# Substitutions in an antibody Fv against a cyanovirin-N domain protein

The target is a cyanovirin-N domain-containing protein from *Marchantia polymorpha*.

Target sequence: MASSNSLFYAVLILYVCASESKSAEACGGFLKYCKAPFSHSGGKLRARCRTNAGNFVAAEVNLDNYLSNVNGNLVPGTGYTKSCQGFGYFLVGASQFIVTANCTKFEGGLRTTGYNVNSRVSSKNGVMKWDTGSCRRRSLLQAADSLREEGVA

Starting Fv, with each chain numbered sequentially: VH: EVQLVQSGAEVKKPGDSLKISCKGSGYTFTNYFIGWVRQKPGKGLEWMGIIYPEEGGTRYSPSSLGQVSISVDKSISTAYLQWSSLKASDTAMYYCARSFGPTGGAVGLFVFAYWGQGTLVTVSS VL: QSVLTQPPSVSAAPGQKVTISCSGSNSKVENRVISWYQQLPETAPKLLIYENDERPSGIPDRFSGSKSGTSATLGITGLQTGDEADYYCGTFDSSLQAFVFGTGTKVTVL

Predicted complex (target, then binder):
């Protein structure tokens, strides 16, 4: 009687047919590619940003095209410079670039407010831009990338 | 229900290291900035810096940069203020304070509504 | 300048009104958003006023905040002996990326 059955290992080929929507991308993250000097003045964010060649160049995005003041809160929209003043920023850690301003409330008076522009401003080849449209949650995208890097298929 | 409870008073000598603590409770610790405020004997309040507990990122006042270290252990909802080598001029009351509003919101970002009871640090030779 | 200047002390009899000014090194305090803190003897500071004139829950309306062109002002009406404390204004200073307290004012009830 033949005593052997061949042991066949099914090499588990992880088919990474990501069902990701092609229109959904991670947004923001300019802080990974840009460095000081930073400024937020006149409604504009400025930094020095890395090109594909590795050089750092001056970059700018006009936040007045992307931020609005609603009752002393900076939110996506337009025109915040018309009712805000005292432009500045507050950089905390690697991910929190909070542009700051003192903005009018509906009932009058001012509120110190901010918006983490690292959630929306990206940099590619030394050019900063505000990412419009839908964004995927960054934490889910980062988790998937980490699994690939560890060789988990 | 929000509480910030600080570690007890310390008596130290110049050159000693020290780490004091501030434990937060009654809220989601990682959603709010924690700041540290110094008050030297007979003097006013001085903001030293702030930490974002979710990522451990910090911002220091110009006078505190390079002089102290702010850190967190978010698993136990605790912020720290730390010296590698104390000076006599570090004698002060140290307060932790939490921002009024959360880090992702606009309201009260630079308003300190909740305070620890203070930790007196005495540094004498 | 990162200094918010306050008078070192003010005083009045019980029941009277005191005001405490808070001014920056330049004349543009009206562009700033001010908070006020009370520090009773031997205690931690307590938030008294935020956003120039807003009171947190539990702060009586005899405490008020206002701004005029060159300074912010804390007003205390109906002064009580329990109001003897040090009072600090504070604001975010974007040029420093820092919060700044005023120099402090001791209120004495005569």
């Amino acid at each position: 009687m033949a005593s052997s059955n061949s042991l066949f290992y099914a090499v588990l080929i992880l088919y990474v047919c990501a069902s990701e929507s092609k229109s959904a991308e991670a947004c923001g993250g300019f802080l990974k590619y840009c460095k000081a000097p930073f400024s937020h003045s006149g409604g504009k964010l400025r930094a020095r940003c890395r090109t594909n060649a590795g050089n750092f160049v001056a970059a700018e995005v006009n936040l007045d095209n992307y931020l609005s003041n609603v009752n002393g809160n900076l939110v996506p929209g337009t025109g915040y410079t018309k009712s805000c003043q005292g432009f500045g920023y507050f950089l905390v850690g690697a991910s929190q670039f909070i542009v700051t301003a003192n903005c009018t409330k509906f009932e009058g008076g001012l509120r110190t407010t901010g918006y983490n522009v690292n959630s929306r401003v990206s940099s590619k080849n030394g050019v900063m831009k505000w990412d419009t449209g839908s964004c995927r949650r960054r934490s889910l995208l980062q988790a998937a990338d980490s699994l690939r890097e560890e060789g988990v298929a | 229900e929000v509480q910030l409870v600080q570690s007890g008073a310390e008596v130290k000598k110049p050159g000693d290291s020290l780490k004091i603590s501030c434990k937060g409770s009654g809220y989601t610790f990682t959603n709010y900035f924690i700041g540290w405020v110094r008050q030297k004997p007979g003097k006013g309040l001085e903001w030293m810096g702030i930490i974002y507990p979710e990522e451990g990122g910090t911002r220091y006042s110009p006078s505190s940069l390079g002089q102290v270290s702010i850190s967190v252990d978010k698993s136990i909802s605790t912020a720290y203020l730390q010296w590698s080598s104390l000076k006599a001029s570090d004698t002060a009351m140290y307060y932790c304070a939490r921002s009024f509003g959360p880090t992702g919101g606009a309201v009260g970002l630079f308003v300190f509504a909740y305070w620890g009871q203070g930790t007196l640090v005495t540094v004498s030779s | 300048q990162s200094v918010l200047t306050q008078p070192p002390s003010v005083s009045a009899a019980p029941g009277q009104k005191v005001t405490i000014s808070c001014s920056g090194s330049n004349s543009k305090v009206e562009n700033r958003v001010i908070s006020w803190y009370q520090q009773l003897p031997e205690t931690a500071p307590k938030l008294l006023i935020y956003e120039n004139d807003e009171r947190p829950s539990g702060i009586p309306d005899r405490f008020s905040g206002s701004k005029s062109g060159t300074s912010a002002t804390l007003g205390i009406t109906g002064l009580q002996t329990g109001d003897e404390a040090d009072y600090y204004c504070g604001t975010f200073d974007s040029s420093l990326q820092a919060f700044v307290f005023g120099t402090g004012t001791k209120v004495t009830v005569l």

All structures and binding outcomes here are computational predictions, and none comes from an experiment.

## VH G57N/F110L

The VH G57N/F110L mutant's engagement with the target likely fades sharply, so the starting design remains the parent sequence. In CDR-H2, G57 only grazes target V92 and G93, whereas N57 packs against both and hydrogen-bonds to target S95. In CDR-H3, F110 rests on target F90 and T112, but the smaller leucine keeps only F90. The pose also shifts, and either substitution could be responsible.

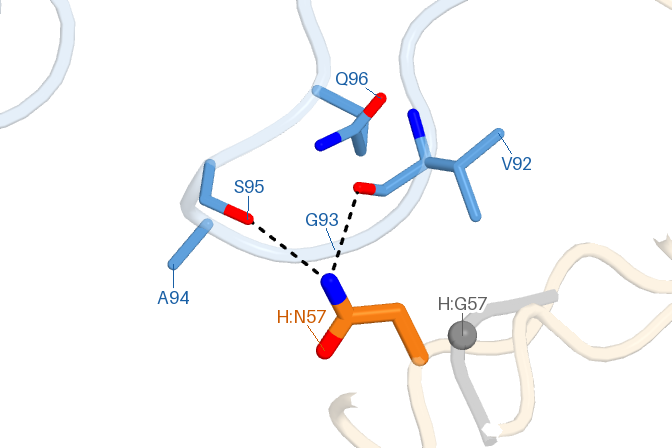
VH G57N is shown near target V92, G93 and S95, with the old side chain gray, the new one orange and target residues blue. Throughout, dashed lines are the polar contacts of just the one model drawn; a bond that most other predictions lack is treated as absent in the text.

## VH F33H

For VH F33H, the predicted binding verdict is neutral, and the parent sequence stays. The CDR-H1 phenylalanine packs on target V92 and I98, while the more polar histidine merely brushes V92 and Q96. VH A106 also loses its packing on target N73. The contacts do not explain why these losses cost so little.

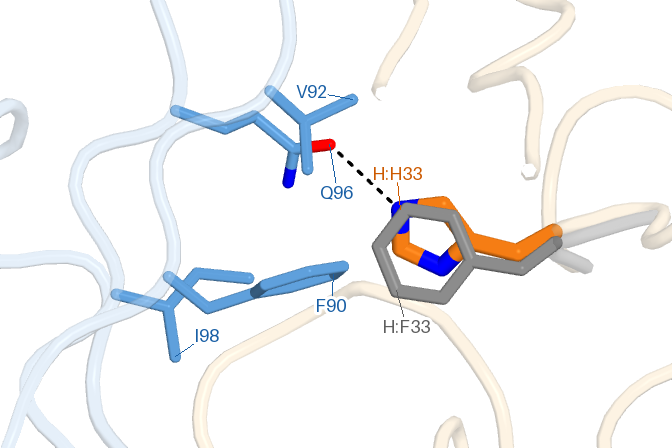
VH F33H is shown with target F90, V92, Q96 and I98.

## VH L109F

If VH L109F is tested, it should come out ahead of the parent sequence, so it is carried forward. Leucine at this CDR-H3 position scarcely reaches target I98, but phenylalanine packs against it. The larger ring plausibly buries more hydrophobic surface, outweighing the loss of packing between VL N31 and target Q85.

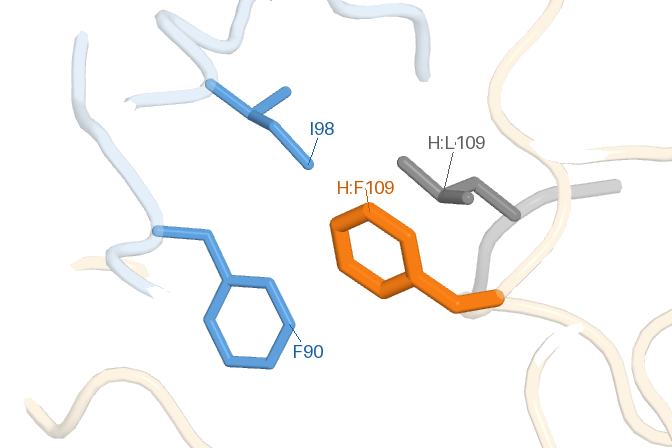
VH L109F is shown with target F90 and I98.

## VH I50L/S99E

VH I50L/S99E is likely beneficial for binding, and both substitutions join the parent sequence. In CDR-H2, I50 packs only on target F90. Leucine, which branches farther from the backbone, reaches both F90 and V92. Nearby, VH F109 gains packing on target T112, and VH F33 is seen against target I98.

Neither serine nor glutamate at position 99 in CDR-H3 makes steady target contact. Leucine offers the more visible explanation, but an indirect effect of E99 on the loop cannot be excluded.

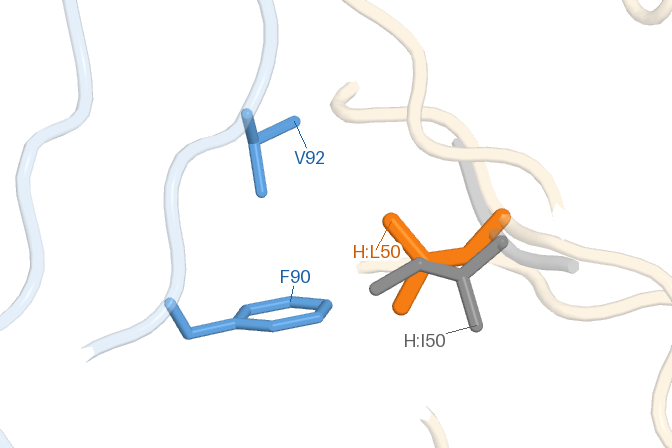
VH I50L is shown with target F90 and V92.

## VH L50G/T58W

The VH L50G/T58W mutant's engagement likely weakens greatly, and the parent sequence is kept. Glycine has no side chain to cover target F90 and V92. Also in CDR-H2, T58 makes a backbone-to-backbone hydrogen bond with target G93, which is lost with W58, whose contact with V92 and G93 is marginal.

The pose shifts, and VH Y52 replaces VH F33 against target V92 and I98. Both the missing leucine and the bulky tryptophan may contribute.

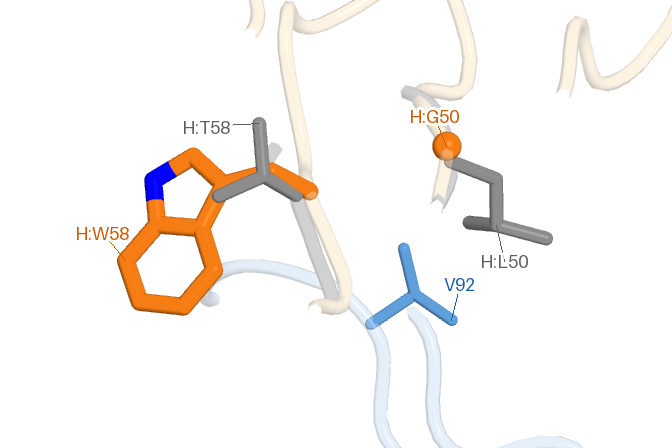
VH L50G/T58W is shown near target V92, with the old binder laid onto the new pose.

## VH F109W/VL V33R

For VH F109W/VL V33R, the computed binding verdict is strongly unfavorable, and neither substitution is retained. VH W109 leaves target I98 and lies along T112, T113 and G114. In CDR-L1, V33 nestles among target N102, L110, R111 and T112. Arginine gives up N102 and L110, forms hydrogen bonds to target N73, T113 and the backbones of G72 and T112, and brings its positive charge close to target R111.

In the shifted pose, VH L50 loses target F90 and VH T58 loses its bond to target G93. Crowding and charge repulsion may together outweigh the new hydrogen bonds.

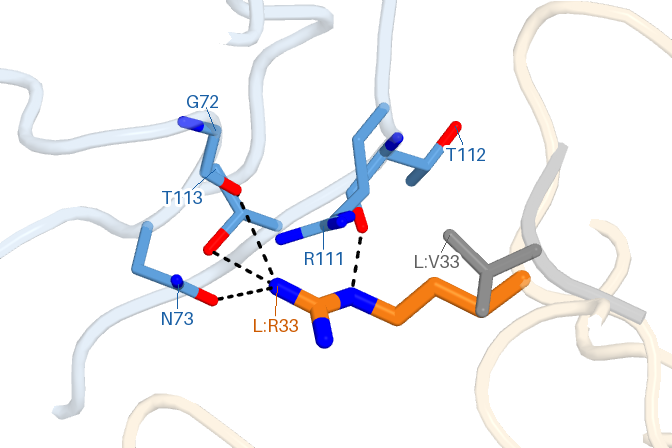
VL V33R is shown with target G72, N73, R111, T112 and T113, with the old binder laid onto the new pose.

## VH L50M

If VH L50M is tested, it should fall behind the parent sequence, so leucine stays. Methionine still packs on target F90 but loses V92. This single substitution suggests that being hydrophobic is not enough here: leucine's branched tip seems better shaped to span both residues.

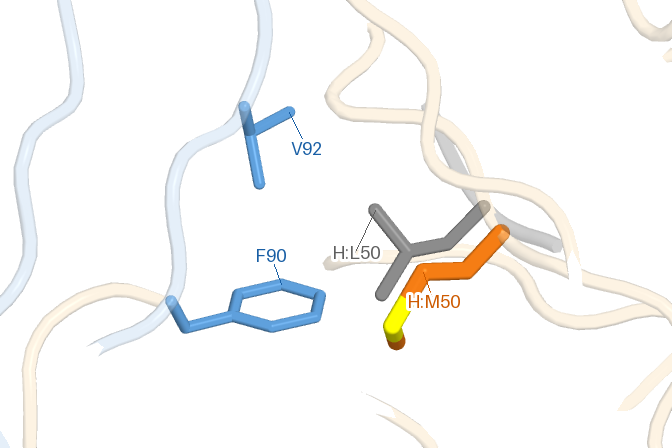
VH L50M is shown with target F90 and V92.

## VH L50F/F109M

VH L50F/F109M is likely very detrimental to binding, and the parent sequence is unchanged. F50 keeps target F90 but misses V92, while M109 trades target I98 and T112 for T113. VH T58 and R59 also lose their hydrogen bonds to the backbones of target G93 and L91. New packing by VH F110 on target T112 and VL N31 on target Q85 apparently cannot compensate, although the cost cannot be divided between the substitutions.

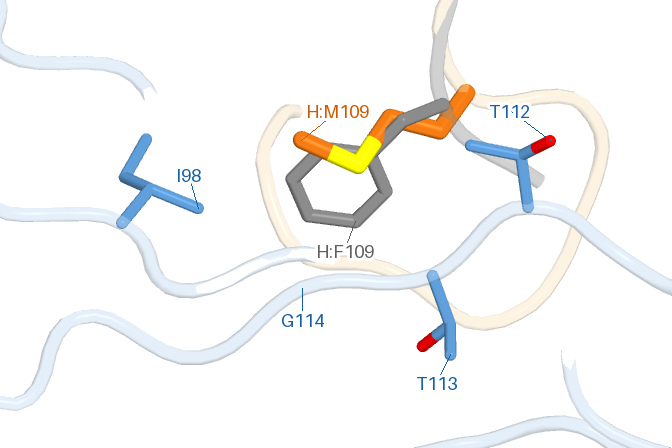
VH F109M is shown with target I98, T112, T113 and G114.

## VL E51A/F92G

The VL E51A/F92G mutant's engagement likely drops steeply, so it is set aside. In CDR-L2, E51 forms salt bridges with target K105 and R111, which alanine cannot do. In CDR-L3, glycine removes the ring that packs on target F90 and T100. VL D53 picks up a salt bridge to K105, but VH L50 and R59 lose their packing on F90. Charge pairing and hydrophobic cover disappear together, so their separate worth is unknown.

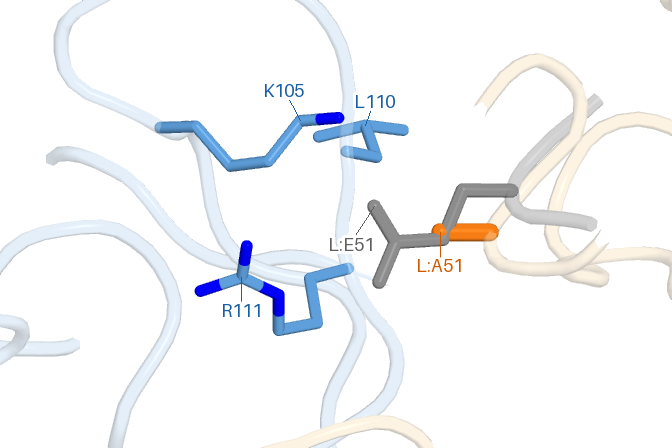
VL E51A is shown with target K105, L110 and R111.

## VL F92L

For VL F92L, the modelled binding verdict is neutral, and phenylalanine is kept. Leucine preserves the packing on target F90 and T100, while the pose shifts and VH W47 also meets F90. This position appears to accept a sizeable hydrophobic side chain whether or not it is aromatic.

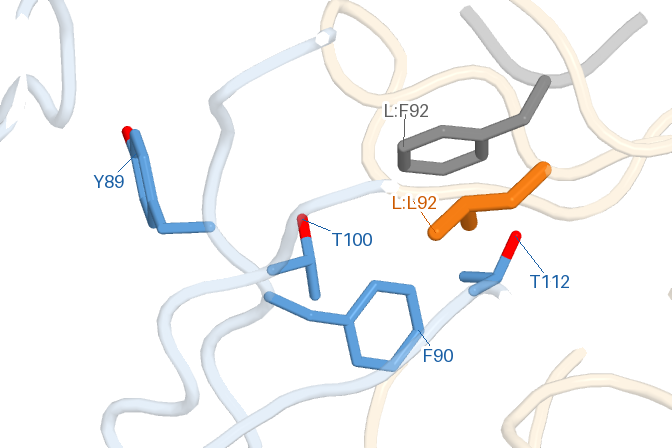
VL F92L is shown with target Y89, F90, T100 and T112.

## VH F109I/VL R32K

If VH F109I/VL R32K is tested, it should come out level with the parent sequence, which stays in place. In a shifted pose, VH I109 loses target I98 but packs on F90, T112 and T113, adding a backbone-to-backbone hydrogen bond with T112. These contacts may substitute for those of the ring. In CDR-L1, lysine keeps arginine's charge and its marginal contact with target N102.

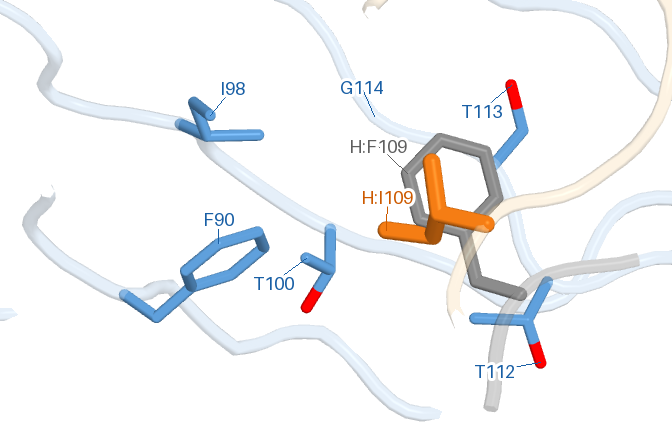
VH F109I is shown with target F90, I98, T100, T112, T113 and G114.

## VH F33D/G57S

VH F33D/G57S is likely highly detrimental to binding and is not carried forward. The mutant yields no reliable pose, so its contacts cannot be read. Aspartate puts a charge where F33 covered hydrophobic target V92 and I98, which could be costly. Serine replaces the flexible glycine beside target V92 and G93, and may also matter.

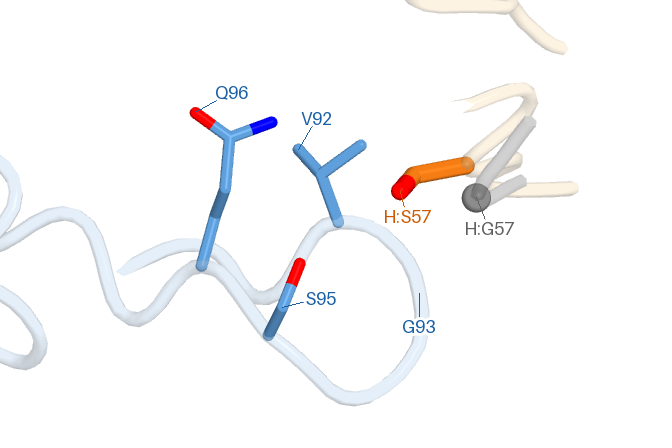
VH G57S is shown with target V92, G93, S95 and Q96.

## VH E54K/A106S

The VH E54K/A106S mutant's engagement likely remains steady, and the parent sequence is retained. Position 54 in CDR-H2 has no lasting target contact with either charge. In CDR-H3, A106 has none in the parent sequence, and serine only skims target N73 and R111. Both positions seem too peripheral for these substitutions to matter much.

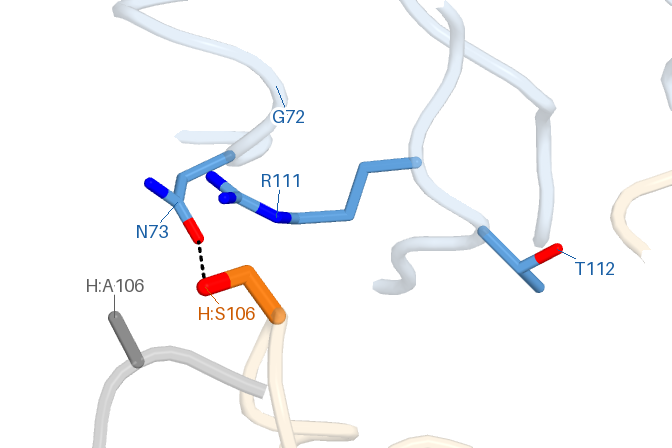
VH A106S is shown with target G72, N73, R111 and T112, with the old binder laid onto the new pose.

## VH T58I/VL S94P

For VH T58I/VL S94P, the expected binding verdict is neutral, and neither substitution is adopted. VH I58 loses the backbone hydrogen bond to target G93, and VH R59 stops packing on target L91. In CDR-L3, proline, like serine, makes only glancing contacts around target G88, Y89 and T100. The G93 bond therefore seems dispensable, at least in this pairing.

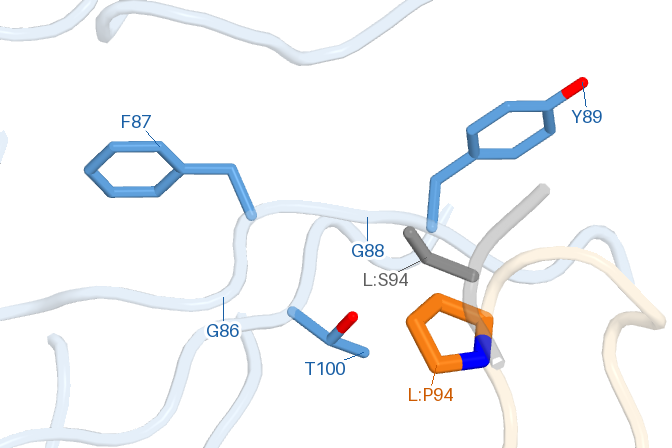
VL S94P is shown with target G86, F87, G88, Y89 and T100.

## What this target asks of a binder

The best design carries VH I50L/S99E/L109F. It is predicted to bind far better than the starting Fv, with a confidently modelled interface.

Final sequence: VH: EVQLVQSGAEVKKPGDSLKISCKGSGYTFTNYFIGWVRQKPGKGLEWMGLIYPEEGGTRYSPSSLGQVSISVDKSISTAYLQWSSLKASDTAMYYCAREFGPTGGAVGFFVFAYWGQGTLVTVSS VL: QSVLTQPPSVSAAPGQKVTISCSGSNSKVENRVISWYQQLPETAPKLLIYENDERPSGIPDRFSGSKSGTSATLGITGLQTGDEADYYCGTFDSSLQAFVFGTGTKVTVL

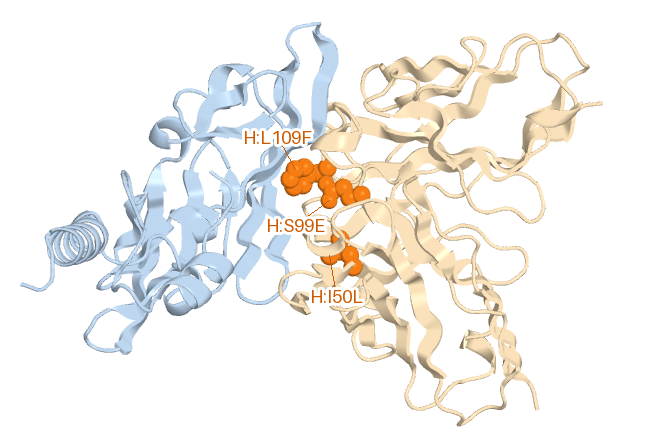
The final complex is shown with the target pale blue, the binder pale orange and the side chains that differ from the start as orange spheres.

The predictions favor well-fitted hydrophobic cover over the target strands bearing F90, V92, I98, T100 and T112. Leucine is preferred at VH 50, where it spans target F90 and V92. Phenylalanine suits VH 109, with isoleucine a possible alternative, and VL 92 accepts phenylalanine or leucine. VH F110 adds cover on target F90, while VH 33 accommodates phenylalanine or histidine.

Around this core, the favored design keeps a compact valine at VL 33 and the acidic VL E51 and E54 facing target K105, with E51 also pairing with R111. VH E55 hydrogen-bonds to target S95 and Q96, while VH R59 and VL Q97 bond to the backbone of target L91. None of these residues was changed alone.

The predictions disfavor methionine at VH 50. With less certainty, because the evidence comes from paired substitutions, they also argue against shrinking core side chains to glycine, replacing VH G57, introducing bulky tryptophans at VH 58 or 109, placing an acid against target V92 and I98, and removing negative or adding positive charge beside target R111.